The binding site on this target, a DUF4242 domain-containing protein from Polyangiales, poses a mixed chemical problem. Acidic and basic side chains line a helical surface, right beside aromatic and aliphatic groups on neighbouring strands. A binder has to cover the nonpolar groups while finding partners for any charges it shields from water. The binder here is a nanobody (VHH), numbered sequentially along its chain and not by an antibody scheme.

Target sequence: MARIVVDQHFQRPLTEDDYTRTARRLDVRLDEHGAAWRRSYLSQDRFRMTCEFEARDVDAVRDAYLEADVPFDAIWGADVSAVEDYPELLEKLNEVEGELEEASAPRRTRRRSRSHQEARH

Starting nanobody: EVQLVESGGGLVQPGGSLRLSCTASGMIFFPYAMGWYRQAPGNQRELAATIGPFGFTKYADSVKGRFTISRDKNTVYLQMNSLKPEDTAVYYCHLLLYGRGGDDPHYWGQGTQVTVSS

Computed backbone of the complex, before any changes:
Amino acid sequence: MARIVVDQHFQRPLTEDDYTRTARRLDVRLDEHGAAWRRSYLSQDRFRMTCEFEARDVDAVRDAYLEADVPFDAIWGADVSAVEDYPELLEKLNEVEGELEEASAPRRTRRRSRSHQEARH
Amino acid sequence: EVQLVESGGGLVQPGGSLRLSCTASGMIFFPYAMGWYRQAPGNQRELAATIGPFGFTKYADSVKGRFTISRDKNTVYLQMNSLKPEDTAVYYCHLLLYGRGGDDPHYWGQGTQVTVSS
Repeated sequence: MARIVVDQHFQRPLTEDDYTRTARRLDVRLDEHGAAWRRSYLSQDRFRMTCEFEARDVDAVRDAYLEADVPFDAIWGADVSAVEDYPELLEKLNEVEGELEEASAPRRTRRRSRSHQEARH
Repeated sequence: EVQLVESGGGLVQPGGSLRLSCTASGMIFFPYAMGWYRQAPGNQRELAATIGPFGFTKYADSVKGRFTISRDKNTVYLQMNSLKPEDTAVYYCHLLLYGRGGDDPHYWGQGTQVTVSS
């Protein structure tokens, strides 16, 4: 199995309807070629998307896109390095994400207000 | 099988706020949208808000600017502000699983009552 990356762009910002219609056509063809979707990145301005798949090879994914009539800019095979391969880095990342979530959480006053029901147990 | 667990309904005064939540669980093997529909007595069920896999949102005109839908993984939230008596309804969590070949299964929660009255 290989990691396959597909880059694409749109002439106007991608809408949910466009995404849904394309995803339905493509899913059938990806399954027929034994390609499994892994994740997608959509740019925040919605003009660019990068999708990752697990597949036999690049041709399996390319054929699925062509048969589904889904345009793309590039399809390429990738070697992967990820934080999940490094337990100590993953632990550090979880600490940083916890700190960012805590820092961005809305300030709550519930602990300062009297709550007689919660005080029971 | 897909299950939807709702919470957050209740009774509030006009101008008040409520926050609904809904968590999806089960065997979900394709991207999905989640949202909220509502049904007042004597009316048909209608869309209130929906949010897709990339965060695309859609709102009924009657709630725009007052309701905010958001999503954290498999949990969807509906923040309802400036509530009016006409917002009184049973609110149903909804999940649309984007399926193969155009068969998109719909899943519904049991509903939670929201009542806005003085």

Nothing here is measured in a laboratory: the structures are computed, and each effect is judged by a predicted score for the interface. Each design is made from, and compared with, the best so far, called the baseline.

Initially, the nanobody's CDR1 sets Phe30 against target Asp27 and Pro31 against target Trp37. In CDR2, Phe54 lies among the target's Tyr19, Ser40, Leu42 and Met49, and Phe56 against its Thr15, Glu16 and Arg46. In CDR3, Tyr98 hydrogen-bonds to target Glu16, Arg100 pairs with target Asp27 and Asp31, and Asp104 with target Arg24.

## Design 1: positions 30 and 53

With Phe30→Arg in CDR1 and Pro53→Phe in CDR2, the modelled interface deteriorates. Phe30 previously rests on target Asp27, while Pro53 grazes target Glu16 and Tyr19. Arginine seems a natural partner for an aspartate, but the variant cannot be placed reliably, so contacts do not explain the loss.

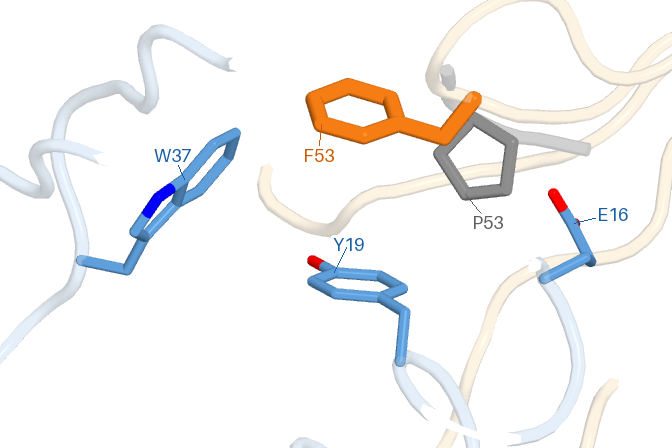
Pro53→Phe near target Glu16, Tyr19 and Trp37, with the old side chain gray, the new one orange and target residues blue. These views use one predicted model apiece and draw its polar contacts as dashes; the text counts only contacts that most of the models share.

## Design 2: polar side chains

Ala33→Asn, Phe54→Gln, Phe56→Thr and Tyr98→Asn together are expected to hurt. Ala33 in CDR1 hardly reaches target Glu16, but the other edits remove three rings that lie against the target. Smaller polar groups probably cannot cover the same surface, although no dependable binding geometry emerges to confirm this.

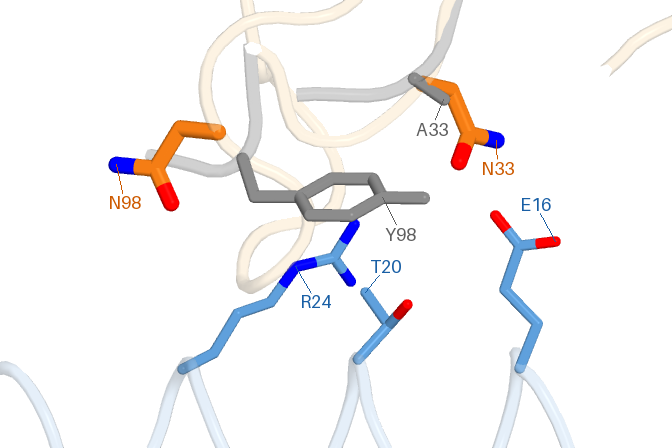
Tyr98→Asn and Ala33→Asn, laid onto the earlier pose, with target Glu16, Thr20 and Arg24.

## Design 3: positions 30 and 55

Combining Phe30→Arg with Gly55→Asn in CDR2 improves the modelled interface greatly, and both edits enter the baseline. Arg30 only brushes target Asp27, and Asn55 lacks even glycine's faint contact with target Arg46. The nanobody shifts, bringing its Arg100 against target Val28 and taking its Pro31 off target Trp37. A positive charge near the target's aspartates may be favorable, but the contacts do not account for so large a gain.

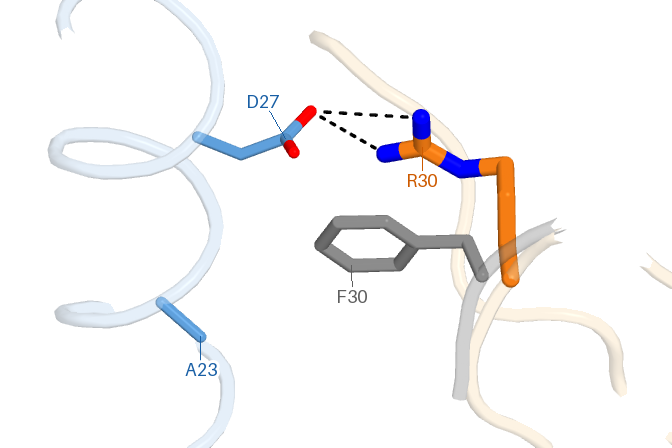
Phe30→Arg beside target Ala23 and Asp27.

## Design 4: positions 56 and 104

The nanobody carrying Phe56→Leu and Asp104→Asn is predicted to bind much more weakly. In the baseline, Phe56 spans the target's Thr15, Glu16, Leu42 and Arg46, and Asp104 forms a salt bridge with its Arg24. Leucine keeps hydrophobicity without the flat ring, and asparagine keeps shape without the charge. Either loss could matter, and the new arrangement is unresolved.

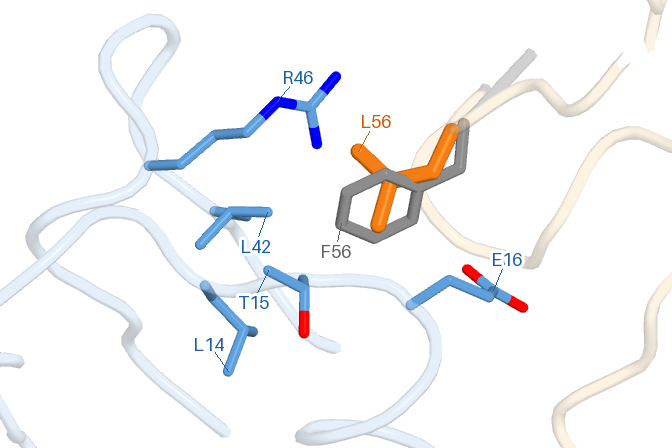
Phe56→Leu among target Leu14, Thr15, Glu16, Leu42 and Arg46.

## Design 5: charges in CDR2 and CDR3

Pro53→Leu, Phe54→Glu, Tyr98→Arg and Gly102→Asp give a design far inferior by the score. In the baseline, Pro53 contacts target Tyr19, Tyr98 bonds to target Glu16, and Gly102 skims target Arg24. The model finds no convincing placement for the variant. One plausible cost is a carboxylate at position 54, poorly solvated beside the target's Leu42 and Met49.

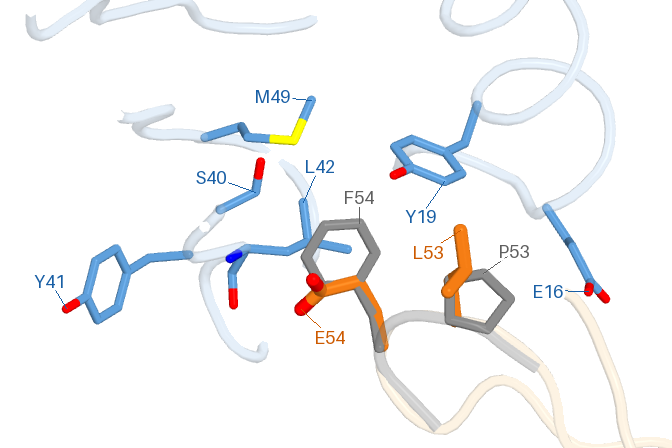
Phe54→Glu and Pro53→Leu, laid onto the earlier pose, with target Glu16, Tyr19, Ser40, Tyr41, Leu42 and Met49.

## Design 6: positions 98 and 99

The modelled interaction gets weaker with Tyr98→Thr and Gly99→Trp in CDR3. Thr98 meets target Asp27, giving up tyrosine's contacts with target Glu16 and Thr20. Trp99 just reaches target Val28 and loses glycine's backbone hydrogen bond to target Arg24. As the nanobody moves, its Arg30 gains target Tyr19 and Trp37 and its Tyr32 gains target Thr20, but its Arg100 loses the salt bridge to target Asp27. The new contacts apparently do not repay those lost.

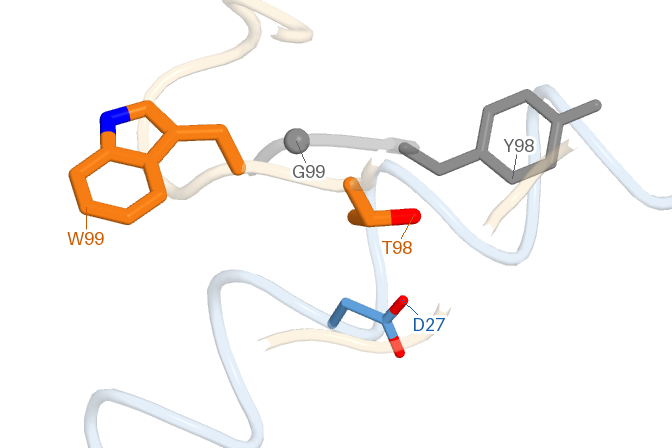
Tyr98→Thr and Gly99→Trp with target Asp27, the old binder laid onto the new pose.

## Design 7: positions 54 and 99

Phe54→Tyr paired with Gly99→Val is expected to hurt. In a shifted pose, Tyr54 keeps the ring's four target neighbours and adds a hydrogen bond to target Ser40 and a backbone one with target Arg46. Val99, like Trp99, forfeits the backbone bond to target Arg24. This suggests that position 99 accommodates bulk poorly, though burying the tyrosine hydroxyl could also carry a cost.

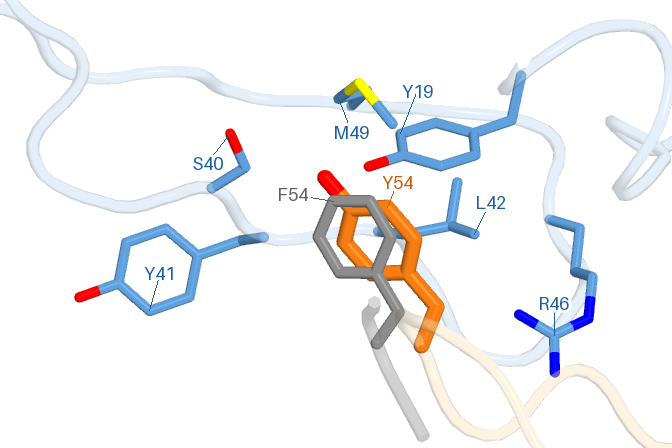
Phe54→Tyr among target Tyr19, Ser40, Tyr41, Leu42, Arg46 and Met49.

## Design 8: positions 52 and 104

After Gly52→Ile in CDR2 and Asp104→Lys in CDR3, the modelled interface deteriorates. Ile52 presses on target Glu16, which glycine scarcely meets, while Lys104 replaces the salt bridge to target Arg24 with likely repulsion. The nanobody shifts and its Tyr98 reaches target Asp27, but three more polar links break: binder Tyr98 to target Glu16, binder Gly99 to target Arg24, and binder Arg100 to target Asp27.

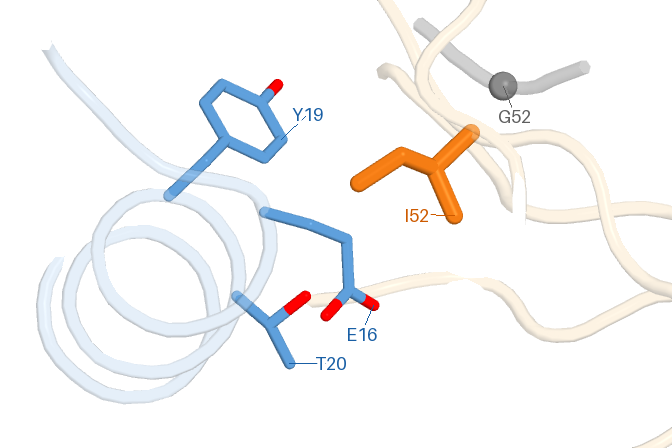
Gly52→Ile near target Glu16, Tyr19 and Thr20.

## Design 9: positions 52 and 56

Predicted binding is far weaker with Gly52→Ser and Phe56→Gly, both in CDR2. Serine adds a small hydroxyl-bearing side chain near target Glu16, whereas glycine deletes the entire ring that lies between the target's Thr15 and Arg46. The deletion is the likelier cause, but the variant has no trustworthy pose to inspect.

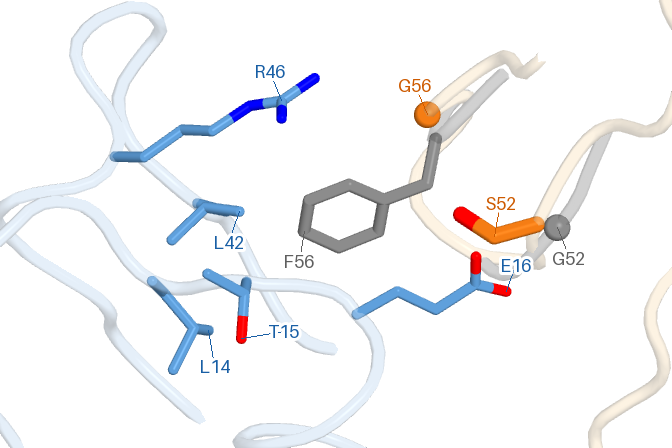
Phe56→Gly and Gly52→Ser, laid onto the earlier pose, with target Leu14, Thr15, Glu16, Leu42 and Arg46.

## Design 10: relocating aromatic groups

Gly52→His, Phe56→Asn, Arg100→Phe and Asp104→Tyr make the modelled interaction much weaker. The two CDR3 edits substitute neutral rings for the charges that pair with the target's Asp27, Asp31 and Arg24. CDR2 meanwhile loses a ring near target Glu16 and gains a histidine where glycine sat. With the docking uncertain, these costs cannot be separated.

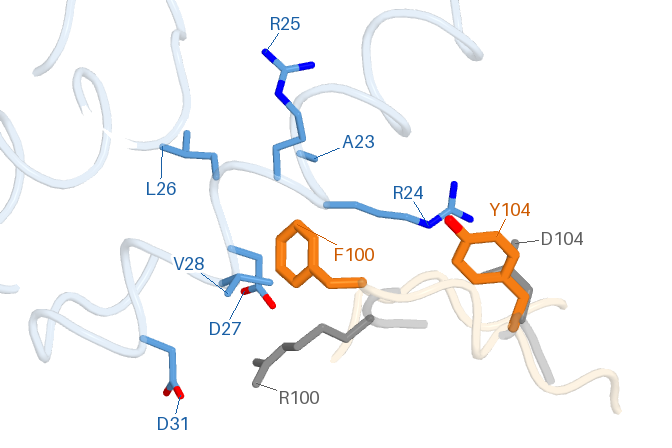
Arg100→Phe and Asp104→Tyr, laid onto the earlier pose, with the target stretch from Ala23 to Val28 and its Asp31.

## Design 11: positions 33 and 56

Ala33→Ile with Phe56→His is markedly inferior by the score, and yields no reliable complex. Histidine retains a ring, but a smaller, more polar one that may suit the target's Thr15 and Leu42 less well. Isoleucine could also crowd position 33, where alanine makes only glancing contact with target Glu16.

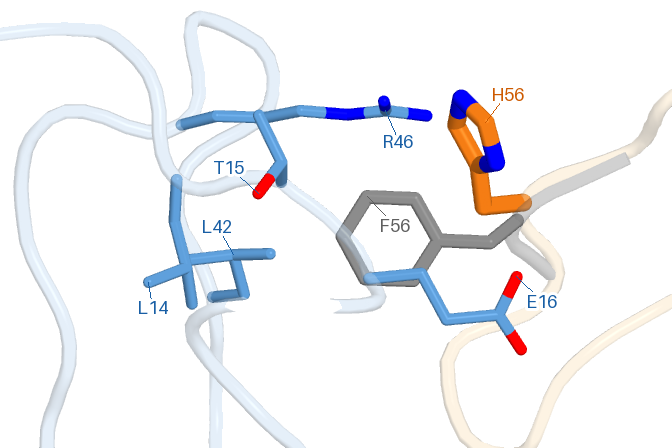
Phe56→His, laid onto the earlier pose, with target Leu14, Thr15, Glu16, Leu42 and Arg46.

## Design 12: positions 30 and 52

Arg30→Tyr and Gly52→Ala leave the modelled interface essentially unchanged, and the baseline stands. Tyr30 grazes target Asp27 just as arginine does. Ala52 makes firmer contact with target Glu16, while the nanobody's Arg100 slips off target Val28. A positive charge at position 30 therefore seems dispensable in this pose, unless the alanine compensates.

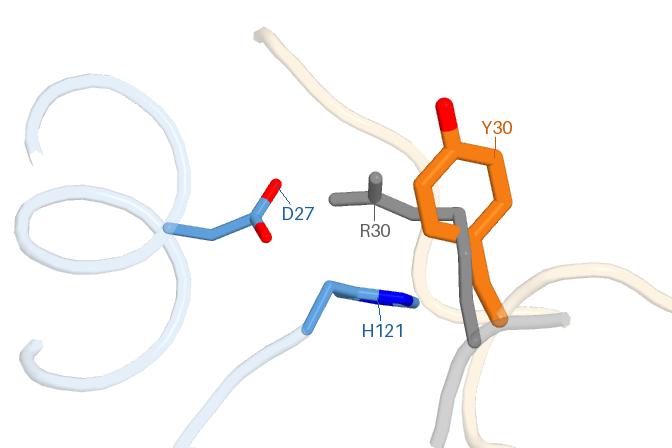
Arg30→Tyr with target Asp27 and His121.

## Design 13: positions 54, 56, 98 and 101

Phe54→Met, Phe56→Glu, Tyr98→Ala and Gly101→Gln are expected to hurt severely. The three rings removed in design 2 go again, along with a glycine at the fringe of target Arg24. Glu56 might pair with target Arg46, but it would also approach the like charge of target Glu16. No credible pose is available to test that reading.

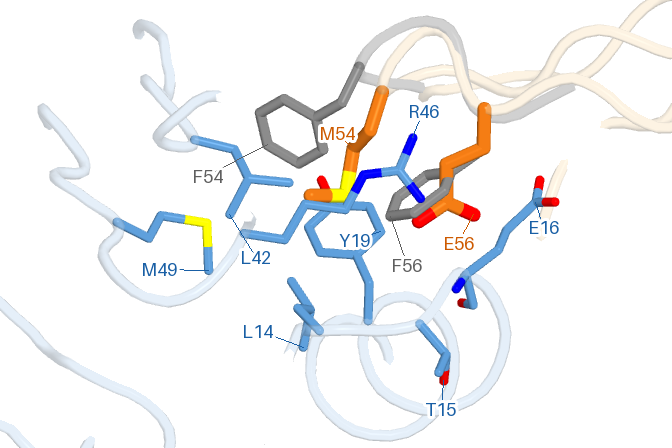
Phe54→Met and Phe56→Glu, laid onto the earlier pose, with target Leu14, Thr15, Glu16, Tyr19, Leu42, Arg46 and Met49.

## Design 14: positions 56 and 101

With Phe56→Ile and Gly101→Lys, the nanobody is predicted to bind more weakly. It adopts a different pose, in which Ile56 keeps the target's Glu16 and Arg46 but loses its Thr15 and Leu42. Lys101 finds no lasting partner, whereas glycine lightly touches target Arg24. A branched aliphatic side chain seems to cover less of this patch than a phenyl ring.

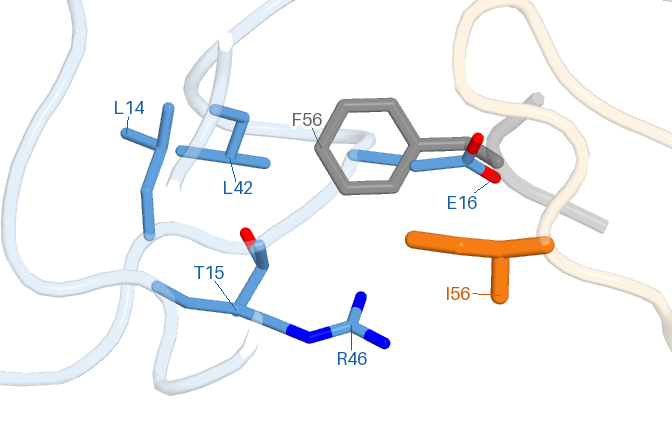
Phe56→Ile near target Leu14, Thr15, Glu16, Leu42 and Arg46.

## Design 15: positions 53 and 99

The modelled interface improves with Pro53→Phe and Gly99→Ser, and both are carried forward. Phe53 meets target Tyr19 as proline does, presumably with a broader face. Ser99 preserves the backbone hydrogen bond to target Arg24, unlike the larger valine and tryptophan. The gain comes despite a shift that costs binder Tyr98 its bond to target Glu16. Phe53 is also part of the inferior design 1, so the accompanying residues evidently matter.

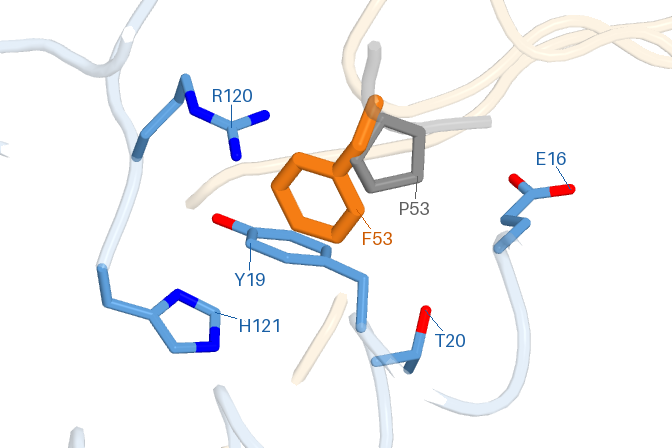
Pro53→Phe with target Glu16, Tyr19, Thr20, Arg120 and His121.

## Design 16: positions 54, 98, 100 and 104

Phe54→Met, Tyr98→Met, Arg100→Tyr and Asp104→Asn cause a steep deterioration in the modelled interface. Flexible methionines replace the rings against the target's Tyr19 and Thr20, and the charges facing its Asp27, Asp31 and Arg24 disappear. Packing and charge pairing probably both suffer, although the variant's position is too uncertain to tell.

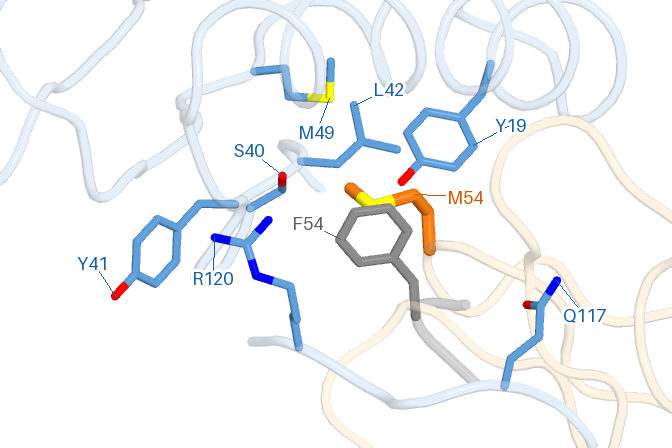
Phe54→Met with target Tyr19, Ser40, Tyr41, Leu42, Met49, Gln117 and Arg120.

## Design 17: edits in all three loops

Pro31→Met, Ala33→Ser, Gly52→Ser and Leu97→Asn are predicted to tighten binding, and all four join the baseline. Met31 reaches the target's Tyr19 and Ala23, where proline has no persistent contact, and Ser52 turns a marginal contact with target Glu16 into a hydrogen bond. Positions 33 and 97 have no steady target partner before or after.

The pose adjusts, so that binder Arg30 hydrogen-bonds to target Tyr19 and lies against target Trp37, while binder Phe53 gains target Glu16. In exchange, binder Phe56 leaves target Leu42, and binder Arg100 loses its salt bridge to target Asp27 and its packing against target Asp31. Met31 and Ser52 offer the most direct explanation, but neither is tested alone.

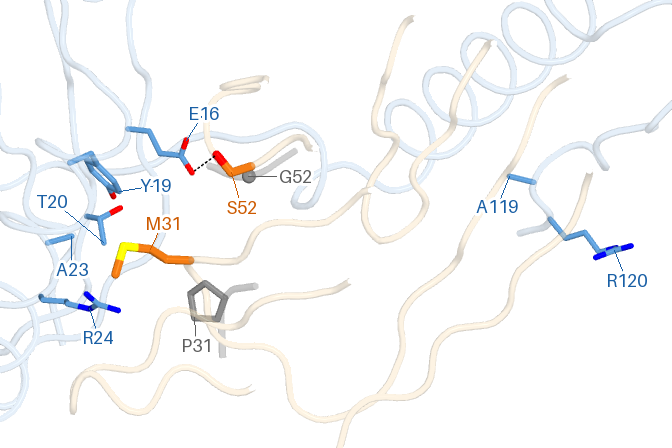
Pro31→Met and Gly52→Ser with target Glu16, Tyr19, Thr20, Ala23, Arg24, Ala119 and Arg120.

## Design 18: positions 29 and 105

Phe29→Gly in CDR1 and Pro105→Val in CDR3 make no appreciable difference to the score, and are not kept. Neither position engages the target consistently with either side chain, which fits the neutral result.

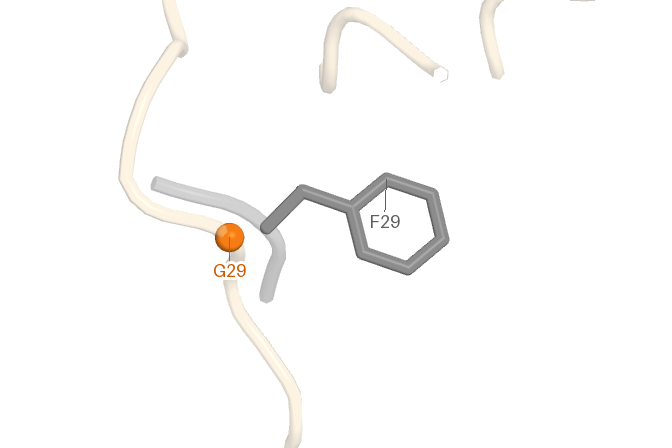
Phe29→Gly, with no target residue close enough to be drawn.

## What the predictions favor

The best nanobody is design 17, far superior to the start by the score and with a confidently modelled interface. It carries Phe30→Arg, Pro31→Met, Ala33→Ser, Gly52→Ser, Pro53→Phe, Gly55→Asn, Leu97→Asn and Gly99→Ser.

Final nanobody: EVQLVESGGGLVQPGGSLRLSCTASGMIFRMYSMGWYRQAPGNQRELAATISFFNFTKYADSVKGRFTISRDKNTVYLQMNSLKPEDTAVYYCHLLNYSRGGDDPHYWGQGTQVTVSS

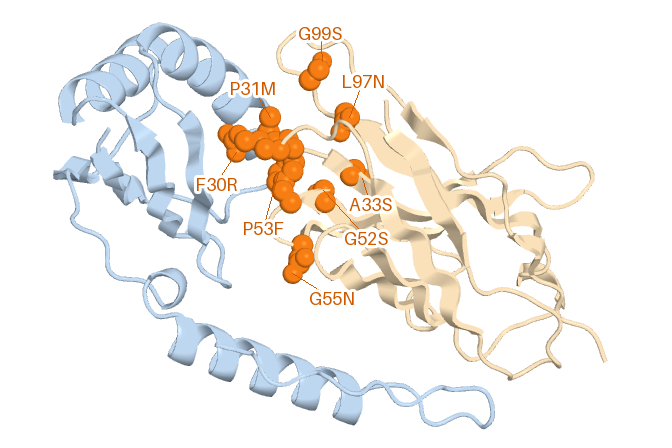
The whole final complex, with the target pale blue, the binder pale orange and side chains that differ from the start as orange spheres.

Since every design combines edits, preferences at single positions remain inferences. The predictions favor an aromatic CDR2, with Phe54 among the target's Tyr19, Ser40, Leu42 and Met49, Phe56 over its Leu14, Thr15, Glu16 and Arg46, and Phe53 against its Glu16 and Tyr19. In CDR1, the long side chains of Arg30 and Met31 cover the target's Tyr19, Ala23 and Trp37.

Around this packing, they favor matched polar partners. In the final model, target Glu16 takes hydrogen bonds from binder Ser52 and Tyr98, and the target's Asp27 and Asp31 pair with binder Arg30 and Arg100, respectively. Target Arg24 is held by binder Asp104 and the backbone of a small residue at 99. One like-charge approach, between framework Asp72 and target Glu101, remains untested.

The changes to avoid are bulk at binder position 99, loss of the charges at 100 and 104, and replacement of the rings at 54, 56 and 98. Every design containing one of these is predicted to bind more weakly than its baseline.